Scientist: The target is the ChsH2 C-terminal OB-fold domain-containing protein: METLLKPTLYTSEGALLGGRCTCGHVFFPMQGHGCEVCGRHGADLQPMALTGRGKLLSSTVVHLHADKARATPFTIGKIALTDGPVVRTLLVDPVQQIAPGTEMVTALVPVGTGDDGSAILDLRFKPEH

The starting antibody Fv is: VH: QVQLQESGPGLVKPSETLSLTCTVSGFSVTSSNLHWVRQAPGKGLEWLGVIDYNGNIFYNTPFTSRLTISVDTSKNQFSLKLSSVTAADTAVYYCARSDPEGDGHWGQGTLVTVSS VL: EIVLTQSPDFQSVTPKEKVTITCRASQSVYMALHWYQQKPDQSPKLLIKHAYYLASGIPSRFSGSGSGTDFTLTINSLEAEDAATYYCQQALVFPFTFGQGTKLEIK

Folding the sequences together gives this model.
């Protein structure tokens, strides 16, 4: 039995839970407050599952972090998703240098254990190969 | 030209181990989420488990003690073993690929009958 | 585990009618729900992914709606070839689960 750390943001299949405005803008995460391009809201913002694929634009290894509970080092990647949005998210390998332009995909990795012994999964990006 | 094909014995005796192989082409077993699903005759679909492309394996709860999913990267295959079978394990077994970008791809299925 | 309950279990329908099939989840699955079509002696075929989106090659008479716990598959003008069993499947969290199925027959 597994649980997702952030089930409003992604699925066990690696899809990202985003949205699309009737103007054509694709965004992440899903929200109803207003399209950042055209300002439409409500019914004009519709849920859209995003592929979980993209290209790495840049990455940064974090060696010191204010949240002492988070193990360091870790790597944050800036990823241009195939569906349009640019996201900043953790990479699977905390120290591997990955060339900009590398094709990236989502992966769910264990990040903890629940009180009932179930694995808690969180989303990362890794090279597609 | 993504293809998945199940293979294995169609008849297995009670208490023995059911063993199936899914051979894939058009993609690498290490690049996708690969599932086993079964369907007893006249019944609905039952998800058995998955191996993701990180190599993580997740099983449906009733099967955690009897089911093993594994991959052979050199043969581009992934496999299912289900131990201690009974007549209740008689079903068509499917292998399937899930991909959030595109179509789900399923094999044709293979009937496994558990009988003396 | 997340239980999916479909309604109806069986429906006999006339061509060109509008058909709706529902799927109710025991807890929220957000948008992570798929619909499959299975014709006799065939593998399941993905119709709708993530509640709303037609899979490649699926006719536009099929549509999906809903989020959270309540989902609907709609066939706006039934064709004879749509006689099949339809399943919903949640894809939020392992173990994945399927609804019990809805069988459509042509009257």
């Amino acid at each position: 039995m597994e649980t997702l750390l952030k089930p409003t943001l992604y699925t066990s299949e690696g899809a990202l839970l985003g949205g699309r405005c009737t103007c054509g803008h694709v965004f992440f995460p899903m929200q109803g407050h207003g399209c950042e391009v055209c300002g439409r809201h409500g019914a004009d913002l519709q849920p859209m599952a995003l592929t979980g694929r993209g290209k790495l634009l840049s990455s940064t290894v974090v060696h010191l972090h204010a949240d002492k509970a988070r193990a360091t080092p870790f790597t944050i990647g800036k990823i241009a998703l195939t569906d349009g949005p640019v996201v900043r998210t953790l990479l699977v390998d905390p120290v591997q240098q990955i060339a900009p332009g590398t094709e990236m995909v989502t992966a769910l990795v264990p990040v903890g254990t629940g009180d009932d012994g179930s694995a808690i999964l969180d989303l990362r990006f890794k090279p597609e190969h | 030209q993504v293809q998945l094909q199940e293979s294995g014995p169609g008849l297995v005796k009670p208490s023995e181990t059911l063993s199936l192989t899914c051979t894939v082409s058009g993609f690498s077993v290490t690049s996708s989420n690969l599932h086993w699903v079964r369907q007893a005759p006249g019944k609905g679909l039952e998800w058995l488990g998955v191996i993701d492309y990180n190599g993580n394996i997740f099983y449906n709860t009733p099967f955690t003690s009897r089911l093993t999913i594994s991959v052979d990267t050199s043969k581009n295959q992934f496999s299912l073993k289900l131990s201690s079978v009974t007549a209740a394990d008689t079903a068509v077994y499917y292998c399937a690929r899930s991909d959030p970008e595109g179509d789900g791809h399923w094999g044709q299925g293979t009937l496994v009958t558990v009988s003396s | 585990e997340i239980v999916l309950t479909q309604s109806p279990d069986f429906q006999s329908v006339t061509p060109k009618e509008k058909v709706t099939i529902t799927c109710r989840a025991s807890q929220s699955v957000y948008m992570a729900l798929h619909w499959y079509q299975q014709k006799p002696d065939q593998s399941p075929k993905l119709l709708i992914k993530h509640a709303y989106y037609l899979a490649s090659g699926i006719p536009s008479r099929f549509s999906g709606s809903g989020s959270g716990t309540d989902f609907t598959l709609t066939i706006n003008s039934l064709e004879a070839e749509d006689a099949a069993t339809y399943y919903c499947q949640q894809a939020l969290v392992f173990p994945f689960t399927f609804g019990q199925g809805t069988k459509l027959e042509i009257k």

Colleague: All structures and binding outcomes here are computational estimates, and none has been measured.

Scientist: Numbering each chain sequentially, what do light Y30F in CDR-L1 and light A91D in CDR-L3 do?

Colleague: Together they are predicted to weaken binding. Light Y30 rests against target P7 and T8, while light A91 grazes target T11, S12 and E13. The mutant cannot be placed reliably. Aspartate might repel target E13, but neither mutation is isolated.

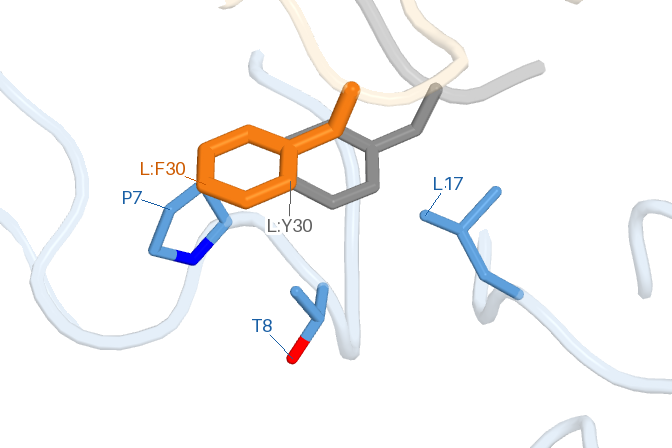
Light Y30F near target P7, T8 and L17, with the old side chain gray, the new one orange and target residues blue. Only one of the repeated predictions is pictured each time, with dashes for its possible hydrogen bonds; the text goes by what most predictions agree on, which may be fewer bonds.

Scientist: What about light F94M in CDR-L3?

Colleague: That is predicted to impair binding. Light F94 lies against target S12 and hydrogen-bonds to it through its backbone. Flexible methionine may replace a flat ring poorly, though its position is uncertain.

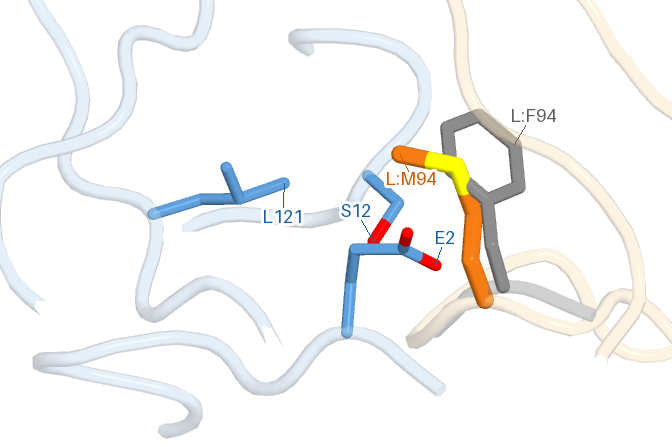
Light F94M beside target E2, S12 and L121.

Scientist: And heavy Y53D in CDR-H2 with light A91T?

Colleague: Binding is predicted to weaken. Heavy Y53 contacts target V105 and T106, hydrogen-bonding to the latter's backbone. Aspartate may be too short for that, or threonine too bulky at light 91. No dependable pose distinguishes these possibilities.

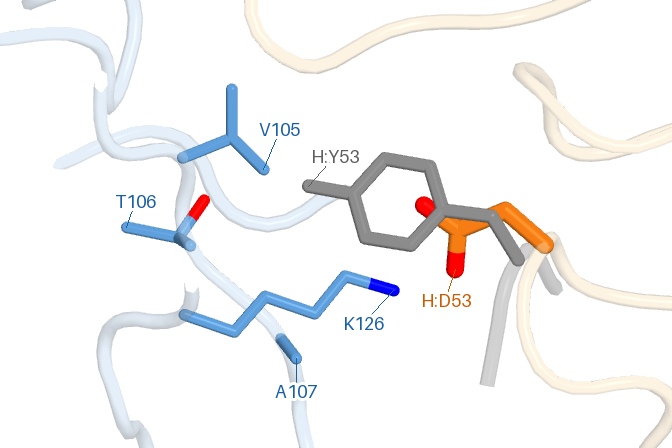
Heavy Y53D near target V105, T106, A107 and K126.

Scientist: How does light A91N fare with light V93T?

Colleague: This design is predicted to impair binding, so the starting antibody remains the baseline. Both original CDR-L3 residues only brush the target around S12, and the new contacts are unresolved. Every larger, polar replacement at light 91 accompanies a loss, suggesting limited room, but each has a companion mutation.

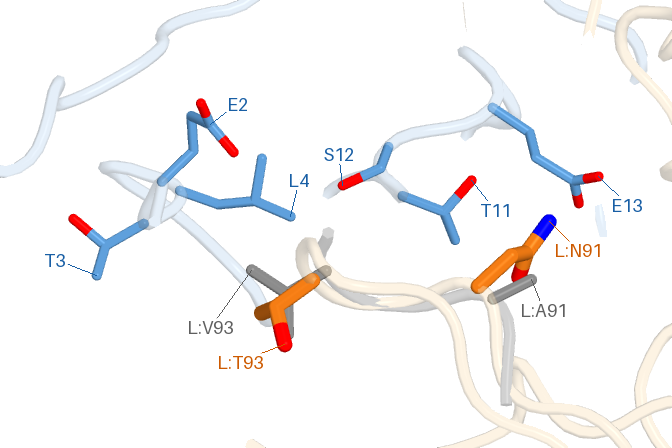
Light A91N and V93T, laid onto the earlier design's pose, near target L4, T11, S12 and E13.

Scientist: What happens with heavy Y53L?

Colleague: It is predicted to improve binding and becomes the baseline. The tyrosine's contacts with target V105 and T106 give way to a hydrogen bond between the leucine's backbone and target K126. Heavy P100 also loses contact with target A15. Since the new bond uses the backbone, leucine may help by letting the loop settle differently.

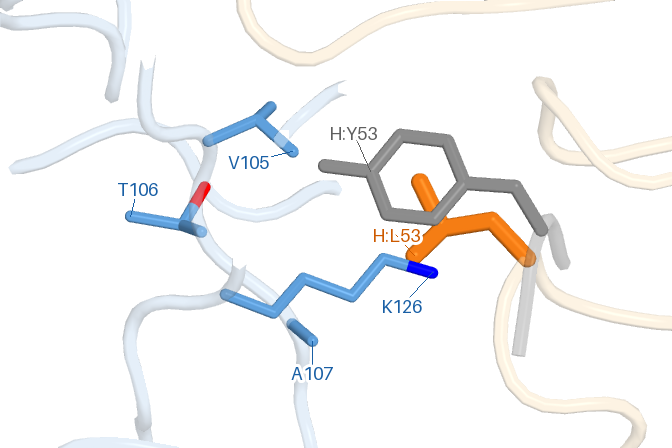
Heavy Y53L beside target V105, T106, A107 and K126.

Scientist: What about light Y53F in CDR-L2 with light F96R in CDR-L3?

Colleague: The pair is predicted to weaken binding. In this baseline, light Y53 only skims target M48, while light F96 sits against target E13. Arginine might seem suited to that glutamate, but no trustworthy pose supports a salt bridge. Losing the ring at light 96 may matter, as may losing the hydroxyl at light 53.

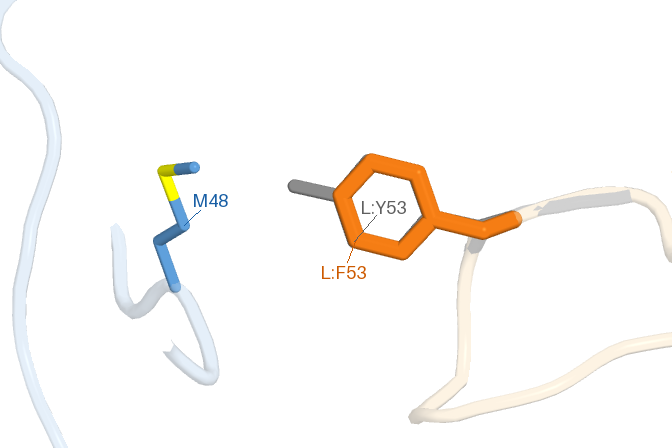
Light Y53F, laid onto the earlier design's pose, near target M48.

Scientist: And heavy S98R with heavy E101T, both in CDR-H3?

Colleague: They are predicted to impair binding severely. Heavy S98 hydrogen-bonds to target E13, while heavy E101 contacts target T51 and forms a salt bridge with target R53. The mutant's arrangement is unclear, but neutral threonine cannot preserve that charge pair, and arginine may crowd the serine's site.

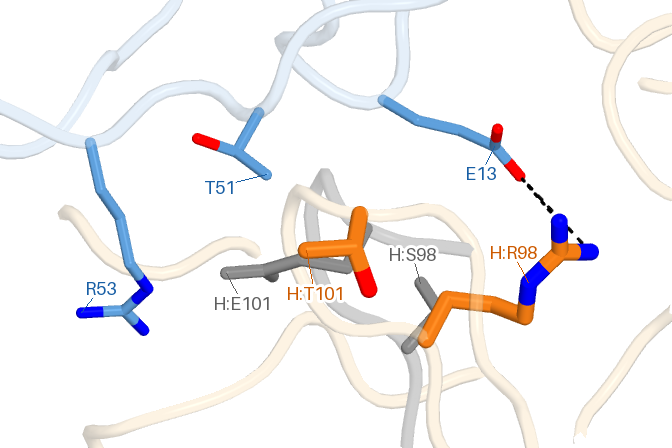
Heavy S98R and E101T with target E13, T51 and R53.

Scientist: What does light L92G do in CDR-L3?

Colleague: It is predicted to weaken binding greatly. Light L92 and target S12 share a backbone-to-backbone hydrogen bond. Glycine could make it too, but its flexibility may unsettle the loop. That remains an inference, with no reliable mutant structure.

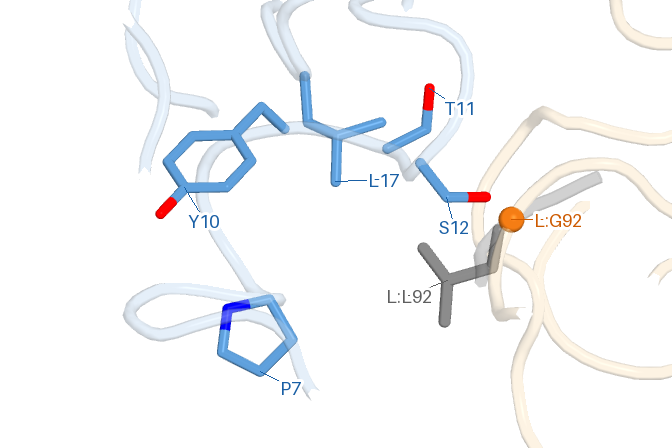
Light L92G among target P7, Y10, T11, S12 and L17.

Scientist: How about light F94Y?

Colleague: This mutation is predicted to strengthen binding and joins the baseline. Tyrosine preserves the interactions with target S12 and adds packing and a backbone-to-backbone hydrogen bond with target E2, although heavy E101 loses packing against target R53. Keeping the ring while adding a polar tip may suit this polar patch.

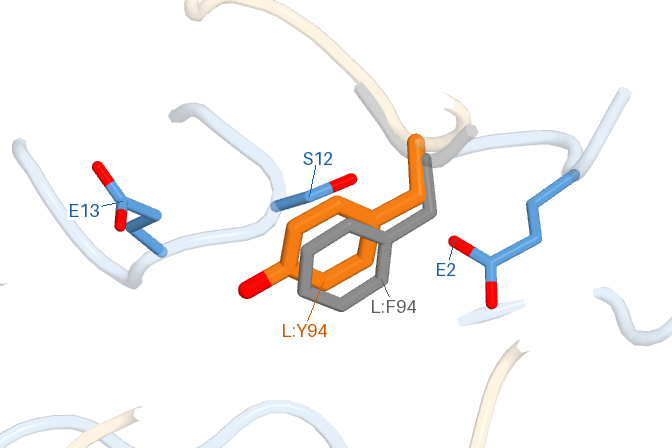
Light F94Y beside target E2, S12 and E13.

Scientist: And light Y94T?

Colleague: Binding is predicted to weaken sharply. Threonine probably cannot span target E2 and S12 as tyrosine does, though it has no convincing pose. Together with the methionine result, this suggests a preference for an aromatic ring.

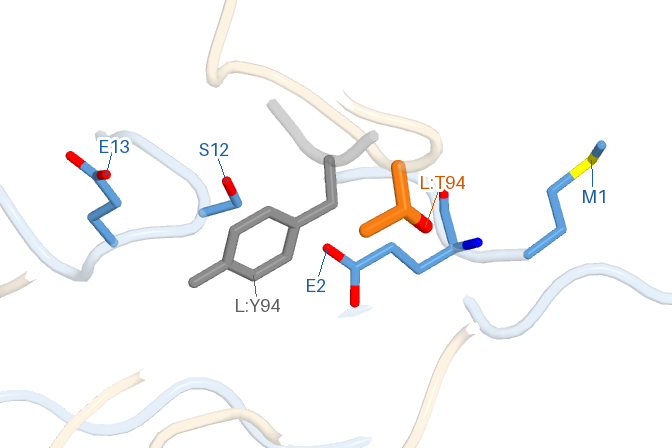
Light Y94T near target M1, E2, S12 and E13.

Scientist: What comes of heavy F58H in CDR-H2?

Colleague: It is predicted to impair binding. Histidine trades packing against target E2 and L121 for a hydrogen bond to E2. Elsewhere, light Y30 gains contact with target P7, and a backbone hydrogen bond to target S12 shifts from light Y94 to light L92. Heavy N56 loses its bond to target L108's backbone. The gains apparently do not repay the lost packing and bonds.

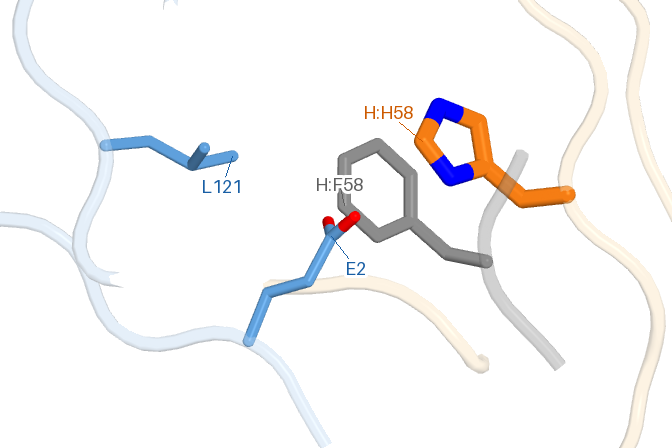
Heavy F58H with target E2 and L121.

Scientist: What about light M31A with light A32F in CDR-L1?

Colleague: This design is predicted to improve binding greatly and becomes the baseline. Shrinking light 31 keeps contact with target P47 and M48 but releases L17 and A49. Light 32, which only grazed target T11, now covers T11, A15, L17 and A49. The ring plausibly fills this largely hydrophobic patch while its smaller neighbor makes room, though their contributions are not separated.

Elsewhere, heavy N33 gains a hydrogen bond to target E13, and light S67 and L92 reach target P47 and L17, respectively. Light Y30 and V93 let go of target T8 and L4.

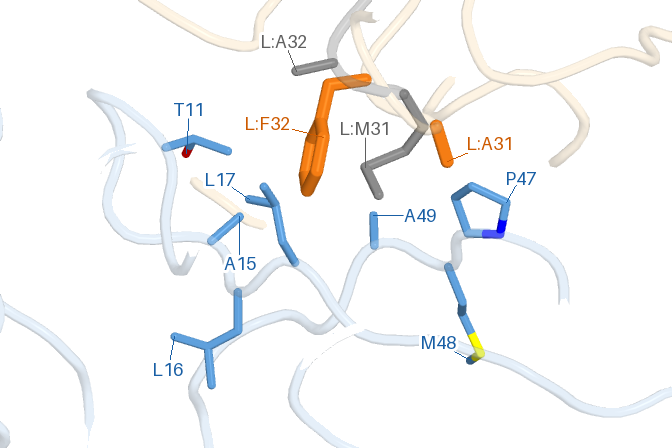
Light M31A and A32F with target T11, A15, L17, P47, M48 and A49.

Scientist: How do heavy D99N in CDR-H3 and light Y53Q fare?

Colleague: They are predicted to strengthen binding, and both enter the baseline. Heavy 99 only brushes target E13 before and after, while light 53 goes from skimming target M48 to having no consistent contact. The contacts do not explain the gain, although removing a negative charge near target E13 could help.

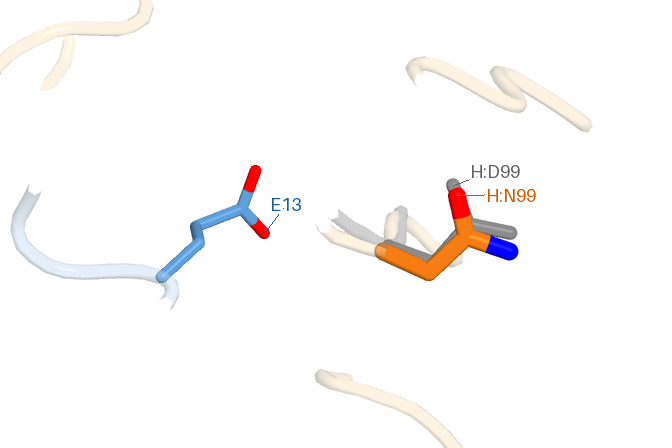
Heavy D99N near target E13.

Scientist: What does light F32M do?

Colleague: Predicted binding is essentially unchanged, so the baseline keeps phenylalanine. Methionine retains contact with target T11, L17 and A49 but misses A15. Hydrophobic bulk seems to matter more here than aromaticity.

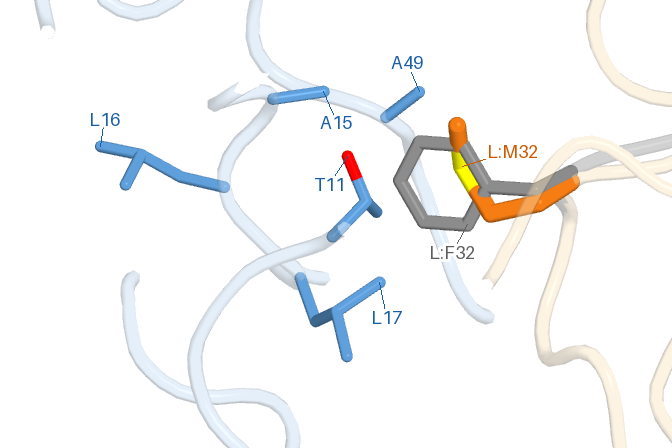
Light F32M beside target T11, A15, L16, L17 and A49.

Scientist: And light F32W?

Colleague: That is predicted to impair binding severely. Tryptophan keeps phenylalanine's partners and adds target L16, while light A31 loses target M48. The larger ring may overfill the site and displace the loop.

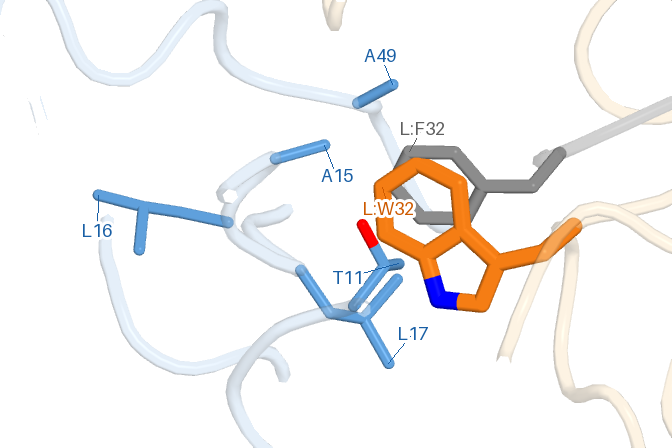
Light F32W beside target T11, A15, L16, L17 and A49.

Scientist: What about heavy S98R alone?

Colleague: It is predicted to weaken binding. Arginine replaces serine's hydrogen bond to target E13 with packing and a salt bridge. However, heavy N33 loses its bond to that glutamate, and heavy P100 loses contact with target G14. The long side chain probably disturbs its neighbors more than the charge pair helps.

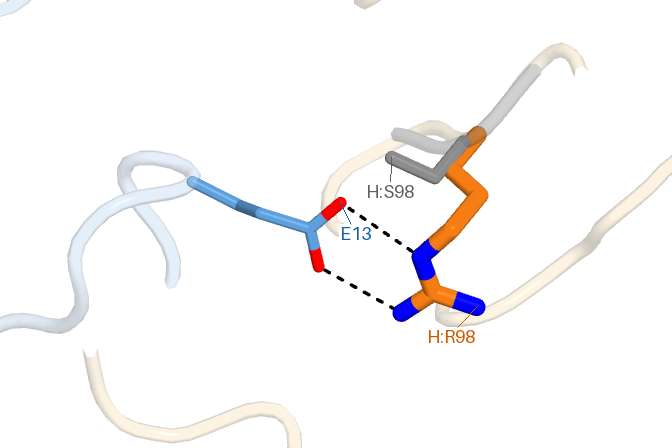
Heavy S98R with target E13.

Scientist: Which design is best overall?

Colleague: The one carrying heavy Y53L and D99N with light M31A, A32F, Y53Q and F94Y. Together these are predicted to strengthen binding greatly over the start, with a confidently modelled interface.

Its sequence is: VH: QVQLQESGPGLVKPSETLSLTCTVSGFSVTSSNLHWVRQAPGKGLEWLGVIDLNGNIFYNTPFTSRLTISVDTSKNQFSLKLSSVTAADTAVYYCARSNPEGDGHWGQGTLVTVSS VL: EIVLTQSPDFQSVTPKEKVTITCRASQSVYAFLHWYQQKPDQSPKLLIKHAYQLASGIPSRFSGSGSGTDFTLTINSLEAEDAATYYCQQALVYPFTFGQGTKLEIK

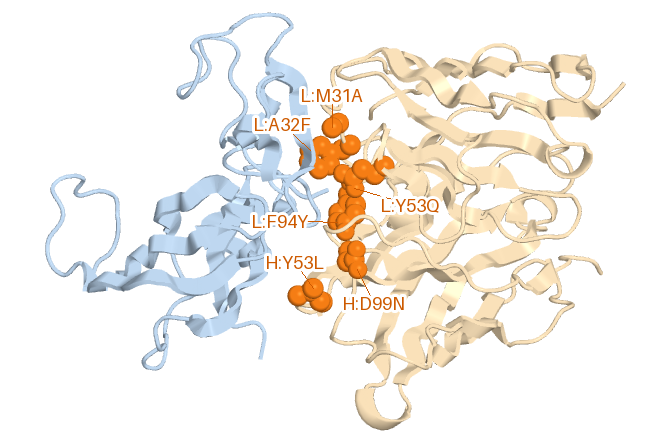
The whole final complex, with the target pale blue, the binder pale orange and side chains that differ from the start as orange spheres.

Scientist: So what does this target want from a binder?

Colleague: The predictions favor phenylalanine or methionine at light 32, beside a small light 31, covering the patch around target L17 and A49. Along target S12 and E13, they favor leucine at light 92 and an aromatic ring, preferably tyrosine, at light 94, with light F96 alongside. Small, neutral heavy N33 and S98 supply hydrogen bonds to target E13.

In CDR-H2, they favor heavy L53 and the nonpolar ring of heavy F58 against target E2 and L121, while heavy N54 hydrogen-bonds to target L108 and K126. The best design also keeps acidic heavy E101 paired with target R53.

They disfavor tryptophan at light 32, glycine at light 92, methionine or threonine at light 94, histidine at heavy 58 and arginine at heavy 98. Larger polar residues at light 91 also look risky, though that evidence comes only from paired mutations.